# Fitting a nanobody to a Lactococcus DUF771 protein

The target, a DUF771 domain-containing protein from Lactococcus, posed a problem of mixed chemistry. The site lay mostly on loops, where greasy and aromatic side chains sat among acidic ones and exposed backbone. A binder had to cover the first kind without leaving the polar groups short of partners.

Target sequence: MEQQMLTAQVTLVIPEDKVLIDKVEYQELKKSHLVTIDSMQEFCSYAGWSPDTMTKILLKPSIRNSIDIERNEEGWAYYGLGQGNHWWFLAEQAMDFIKNDLKKYIGK

Starting nanobody: QVQLQESGGGLVQAGGSLRLSCVASGRSISNDLVVWFRQAPGKERKFVAAINGSRIFYAESVKGRFTISRDNAKNTVHLQMNSLKPEDTAVYYCHSTSRETSKRYWGKGTQVTVSS

Modelled complex:
């Protein structure tokens, strides 16, 4: 049985305490409020790299001495090496690294 | 004008307990990532525990002995340290990261000394 369709123009009022935004914009706003990235897998999902490749890059001494929060007060990565430990990252610095610095280490 | 102040350190015998507090002034830390670090003389600073909303993380060396918690009414984060060992001897630092601004703040540290 085919359903009959009726089309009408409707005016919708956005409540004063609400904003209409698309789904993609909402997801970008959620990302901007992240404080941490809570795993190597999540970090790699933002970079588009495999965990193996990313780990090799982050273990380079020049990088680790700069970003390891245990080695540098300005560090932003916790190196979750060993059983029972998990990587985590300060989100803003980690995303900045992906956007601005990561390409320096590709193929080198 | 944001300041973090650690307290509750001191001298304790092995097997004993201490409760550290990190009190913030100048802003609320209720939504912050708050992290405890420690640094023994001549050693690198080490992660101890972190609290981020409902997420809590511990270094493996302190799991089951230390408990991090948040008291938002007092703008304070606590580190309950039980079954203390001489290797827990260090200056303990509180660190916070603002959810709103991503600014980072360090406390000045409190000494914990565990005698054998």
């Amino acid at each position: 049985m085919e359903q009959q369709m009726l089309t009408a123009q409707v005016t919708l009022v956005i409540p004063e305490d609400k904003v209409l935004i698309d789904k993609v914009e909402y997801q970008e706003l959620k990302k901007s409020h992240l404080v941490t990235i809570d795993s190597m897998q999540e970090f790699c999902s933002y970079a588009g790299w495999s965990p193996d490749t990313m780990t090799k890059i982050l273990l380079k001494p020049s990088i680790r001495n700069s970003i390891d929060i245990e080695r540098n007060e300005e560090g932003w990565a916790y190196y979750g090496l060993g059983q029972g430990n998990h990587w985590w990252f300060l989100a803003e610095q980690a995303m900045d690294f992906i956007k601005n610095d990561l390409k320096k280490y590709i193929g080198k | 004008q944001v300041q973090l102040q650690e307290s509750g350190g001191g001298l304790v015998q092995a097997g004993g307990s201490l409760r550290l507090s990190c009190v913030a002034s100048g802003r609320s830390i209720s939504n912050d990532l708050v992290v405890w670090f420690r640094q023994a003389p001549g050693k690198e600073r080490k992660f101890v525990a972190a609290i981020n909303g409902s997420r809590i993380f511990y270094a493996e060396s302190v799991k089951g002995r230390f408990t991090i918690s948040r008291d938002n009414a007092k703008n304070t984060v606590h580190l309950q340290m039980n079954s203390l060992k001489p290797e827990d001897t260090a200056v303990y630092y509180c660190h916070s990261t603002s959810r709103e601004t991503s600014k980072r703040y360090w406390g000045k540290g409190t000494q914990v000394t565990v005698s054998s």

Residues are numbered sequentially along each chain, not by an antibody scheme. Every structure and every verdict on binding here came from computation, not from experiment. Each mutant was built on and compared with the reference, the best design up to that point.

## L33D

The binder's L33, in CDR1, rested against target V35 and T36. Were the binder to take on L33D, the predicted result would be a large loss of binding. No reliable pose emerged, probably because a carboxylate is costly to bury against valine.

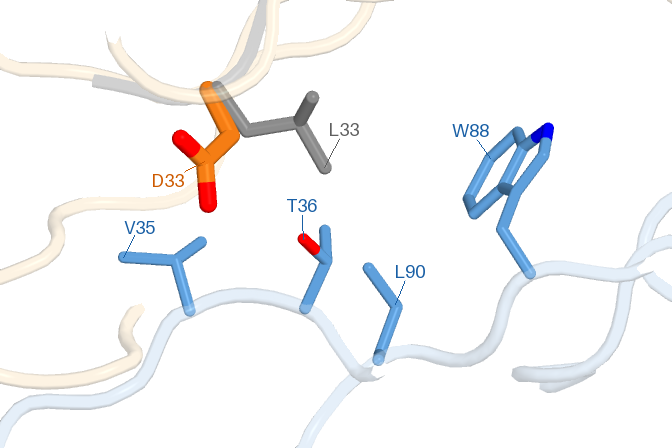
L33D overlaid on the reference pose near target V35, T36, W88 and L90, with the old side chain gray, the new one orange and the target's residues blue. Here and below, any dashes link polar atoms that lie close in one sampled model; some don't hold up in repeat predictions, and the text doesn't count them.

## F57L/R99K

F57 in CDR2 lay against target D38, while R99 in CDR3 touched V35 and hydrogen-bonded to the backbone of target H33. When F57L/R99K was modeled, the complex was stabilized, and this mutant became the reference.

L57 now met target W88, as did binder L33 and A50, and binder F37 reached Y78. K99 kept V35 but gave up the hydrogen bond. Better coverage of the target's aromatic rings may explain the gain, though neither mutation could be credited alone.

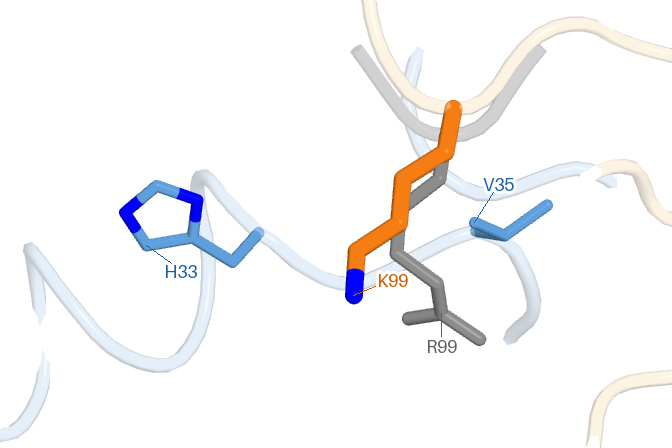
R99K beside target H33 and V35.

## R104Q

R104 in CDR3 hydrogen-bonded to the backbone of target E74 and G75 and leaned on E74 and L90. The R104Q variant was predicted to bind far worse.

Glutamine kept G75 and L90 but let go of E74. Binder H95 and T97 picked up target I69 and L90, while binder F47 left Y78. The lost contacts may have mattered in this background, but they hardly explained so large a drop.

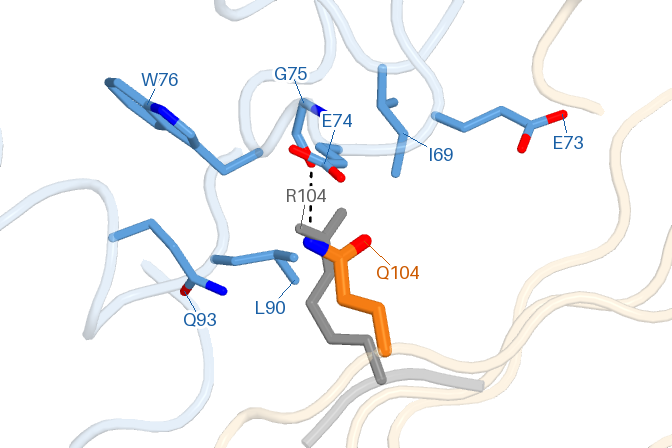
R104Q among target I69, E73, E74, G75, W76, L90 and Q93.

## N52Q

N52 in CDR2 formed a hydrogen bond with target T36. Introducing N52Q increased the predicted affinity, and the mutation was carried forward.

Q52 traded that bond for contact with target V35. Its extra methylene plausibly helped cover the valine while the tip stayed polar.

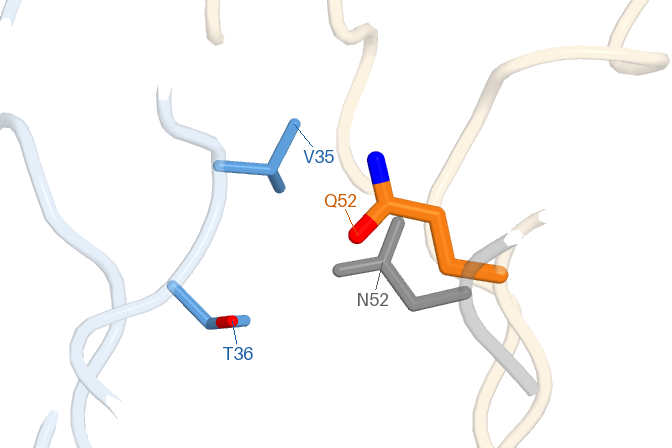
N52Q next to target V35 and T36.

## R104E

In the updated reference, R104 hydrogen-bonded to the backbone of target E73, E74 and G75 and lay against L90. With R104E, the expected result was a severe loss of binding.

The complex had no dependable geometry. Glutamate cannot donate hydrogen bonds to backbone carbonyls, and the neighboring target glutamates probably repelled it.

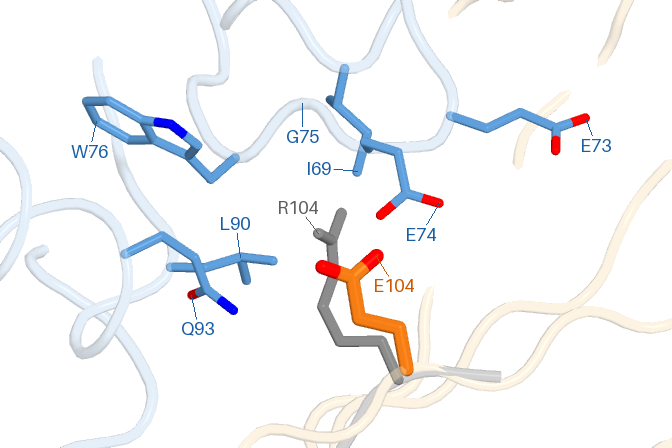
R104E overlaid on the reference pose, facing target I69, E73 to W76, L90 and Q93.

## R104A

This mutation cut the same arginine, with its links to the target's E73–G75 backbone and L90, down to a methyl group. When R104A was modeled, the complex was strongly destabilized.

Again the binder could not be placed reliably. Alanine brings no repulsive charge, which suggested that the position also needed reach or hydrogen bonding.

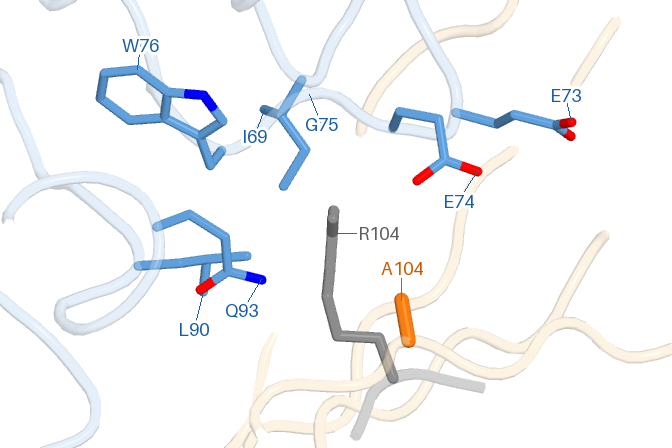
R104A with target I69, E73 to W76, L90 and Q93.

## N31D

N31 in CDR1 had no lasting contact with the target. The N31D variant probably bound about equally, by the prediction, and was not kept. Aspartate found no partner either, so its charge was apparently too remote to matter.

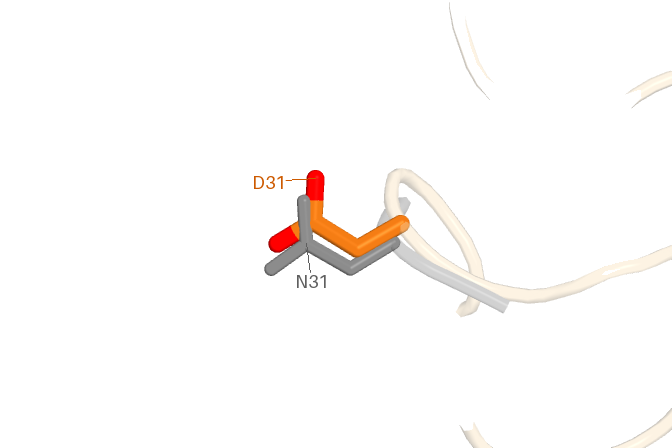
N31D, with no target residue close enough to draw.

## Q52F/R55N

In CDR2, Q52 touched target V35 and R55 formed a salt bridge with D38. Introducing Q52F/R55N sharply decreased the computed affinity.

No trustworthy pose remained. Asparagine cannot form a salt bridge, and phenylalanine may have crowded V35, but the two effects could not be separated.

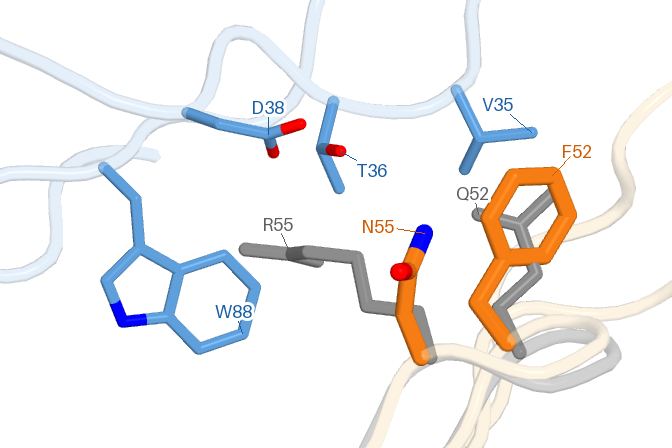
Q52F/R55N overlaid on the reference pose near target V35, T36, D38 and W88.

## A50V

The methyl group of A50, in CDR2, sat against target W88. Were the binder to take on A50V, a large loss of binding would be expected.

Although larger, valine made no consistent target contact. Binder R45 and T97 also lost their packing against E73 and V35, respectively, while R104 gained some against E74. The branched side chain probably fitted poorly and shifted the interface.

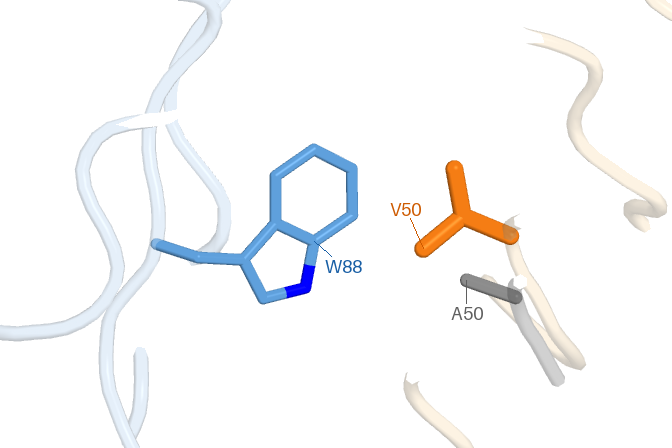
A50V beside target W88.

## R104N

Here a short amide replaced the arginine that spanned the target's E73–G75 backbone and L90. When R104N was modeled, the complex was badly destabilized.

The binder's position became uncertain. Asparagine can donate hydrogen bonds, but it may have been too short to deliver them to the loop.

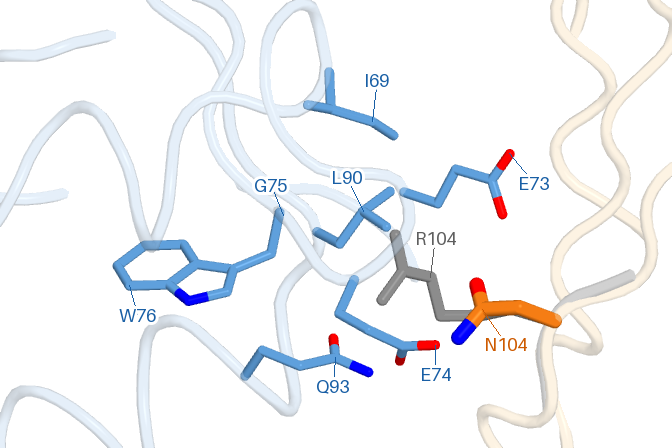
R104N overlaid on the reference pose, with target I69, E73 to W76, L90 and Q93.

## Q52S/K99Q

Binder Q52 and K99 both lay against target V35. The Q52S/K99Q variant was predicted to bind much more weakly.

It yielded no convincing complex. Shortening both side chains may have uncovered the valine, and a positive charge was lost near an acidic target, but neither mutation was tested alone.

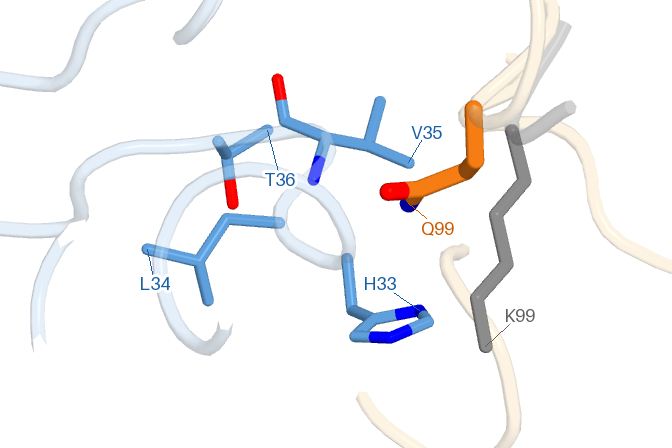
K99Q overlaid on the reference pose near target H33, L34, V35 and T36.

## T97I/K99V

T97 and K99, both in CDR3, shared contact with target V35. Introducing T97I/K99V decreased the predicted affinity.

V99 stayed on V35, while I97 moved to L90. Binder E60 gained contacts with target G84 and N85, and R104 with E74. However, binder L33 left W88, F37 left Y78, and E44 lost its salt bridge to target R71. The greasier pair seemed to shift the binder at the expense of the aromatic patch.

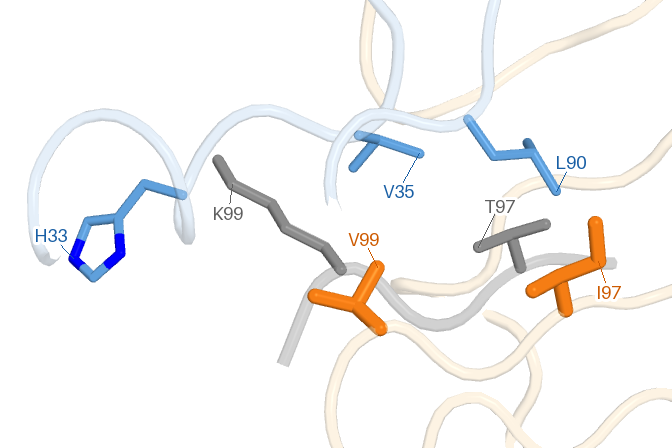
T97I/K99V with target H33, V35 and L90.

## T101L/R104Q

T101 in CDR3 only grazed target E92, while R104 held the E73–G75 backbone and touched L90. With T101L/R104Q, the computed result was a large loss of binding.

No clear binding mode was found. Leucine would be a poor neighbor for E92, and glutamine offers fewer donors than arginine, but this mutant alone could not apportion the blame.

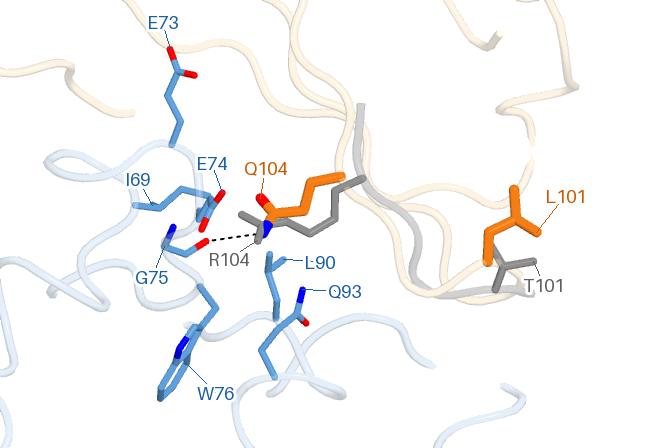
T101L/R104Q, with target I69, E73 to W76, L90 and Q93.

## R104Q

R104Q was next made alone on the reference carrying Q52, where arginine still engaged the target's E73–G75 backbone and L90. When it was modeled, the complex was stabilized, and this mutant became the reference.

Q104 kept the G75 hydrogen bond and the L90 contact. Binder T97 also reached L90, and S102 gained a backbone hydrogen bond to target Q93, so CDR3 may have settled more snugly.

The same mutation had fared far worse before N52Q, with the same contacts at Q104 itself. The contacts did not explain the reversal, which could reflect the background or variability in the prediction. The result also pointed to T101L as the liability in the preceding mutant.

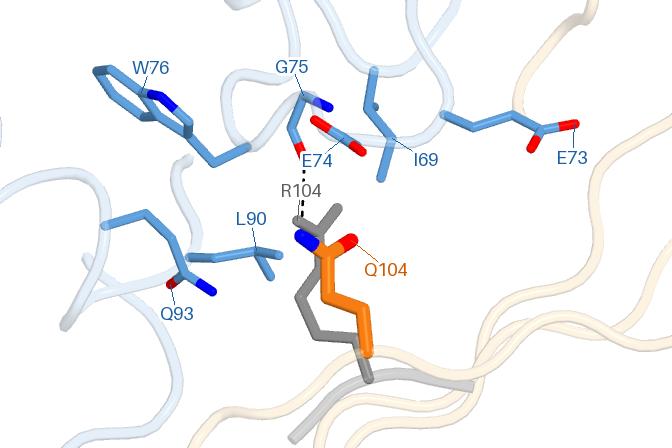
R104Q facing target I69, E73 to W76, L90 and Q93.

## N31D

With Q104 in place, binder N31 still made no regular contact with the target. The N31D variant was predicted to bind about equally and was set aside. D31 likewise stayed out of the interface.

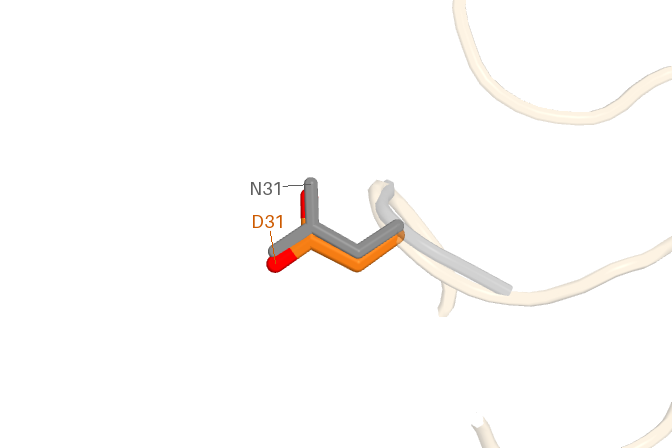
N31D, with no target residue in drawing range.

## T97E/S102R

Binder T97 touched target V35 and L90. S102 nestled against E92, hydrogen-bonded to it, and made a backbone bond with Q93. Introducing T97E/S102R greatly decreased the predicted affinity.

The pose was no longer well defined. Glutamate probably suited its hydrophobic neighbors poorly, and arginine, though complementary to E92 in charge, may have been too bulky. Either could have been responsible.

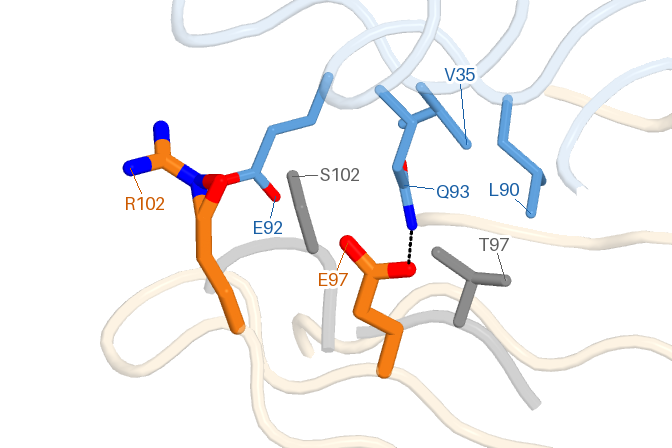
T97E/S102R among target V35, L90, E92 and Q93.

## L57Q/T97I

Binder L57 lay against target H86 and W88, and T97 against V35 and L90. Were the binder to take on L57Q/T97I, the prediction would be a heavy loss of binding.

No credible arrangement emerged. Glutamine may have covered the rings less well than leucine. T97I had now appeared in two weaker mutants, though never alone.

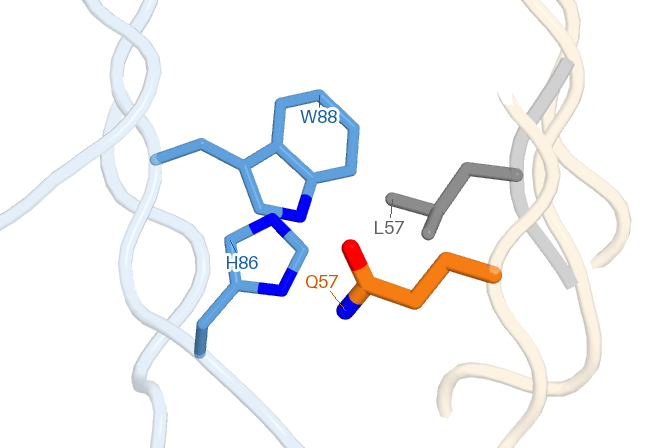
L57Q beside target H86 and W88.

## L33E

By now the binder's L33 bridged target V35 and W88. When L33E was modeled, the complex was strongly destabilized.

As with aspartate, the binder found no reliable placement. Extra length did not help, suggesting that an acid was unwelcome in this hydrophobic spot.

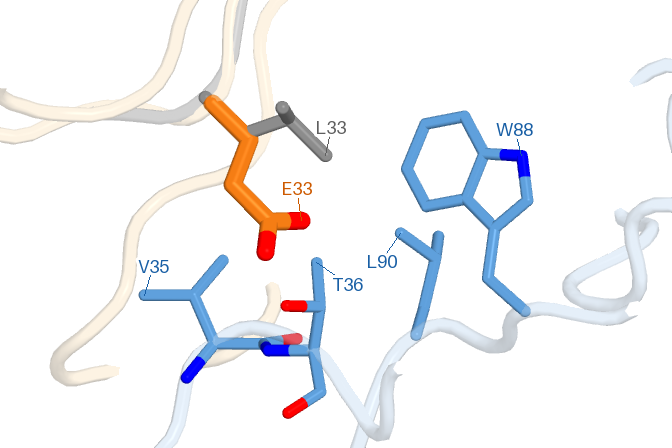
L33E overlaid on the reference pose near target V35, T36, W88 and L90.

## T101S

Binder T101 made only glancing contact with target E92. The T101S variant was predicted to bind worse.

Serine had no persistent target contact, but so small a loss explained little. Since leucine had also fared poorly here, threonine may have helped shape CDR3.

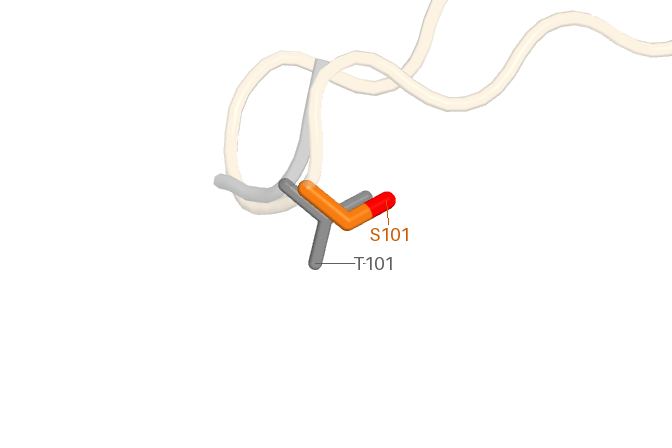
T101S, with no target residue near enough to show.

## The best design and what the target wants

The best design carried N52Q/F57L/R99K/R104Q. It was predicted to bind far better than the starting nanobody, with a confidently modeled interface.

Final sequence: QVQLQESGGGLVQAGGSLRLSCVASGRSISNDLVVWFRQAPGKERKFVAAIQGSRILYAESVKGRFTISRDNAKNTVHLQMNSLKPEDTAVYYCHSTSKETSKQYWGKGTQVTVSS

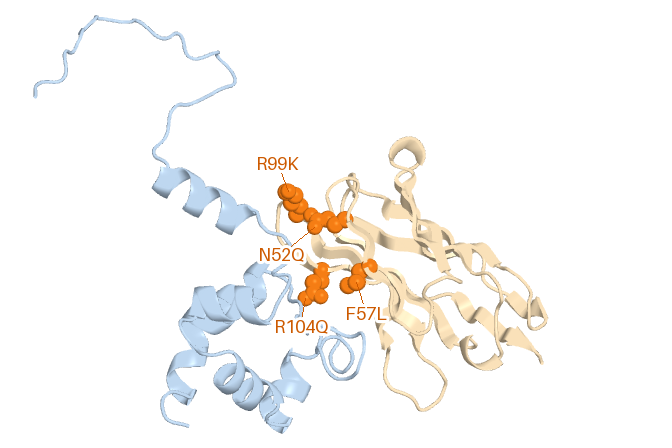
The final complex, with the target pale blue, the binder pale orange and the side chains that differ from the start as orange spheres.

The predictions favored close coverage of the target's V35, W88 and L90. On the binder, that meant leucine at 33, a small alanine at 50, and glutamine at 52. L57 against W88 and K99 against V35 were favored as a pair, and T97 bridged V35 and L90.

Position 104 appeared to need a long hydrogen-bond donor that could reach the target's G75 backbone while touching L90. Arginine served, and glutamine did better only with Q52 present. Nearby, the best design retained T101 and a small S102 bonded to target E92 and Q93.

The unmutated framework supplied much of the rest. Binder F37, F47 and W106 covered target I69, Y78 and W88, and R45 bonded to the I69 backbone. Binder E44 and K46 formed salt bridges with target R71 and E70, as did R55 of CDR2 with D38.

The predictions argued against acids at binder positions 33 and 104, short side chains at 104, valine at 50, and leucine or serine at 101. Position 31 was indifferent to aspartate. Overall, they favored snug nonpolar contact at the center and well-matched polar partners around it.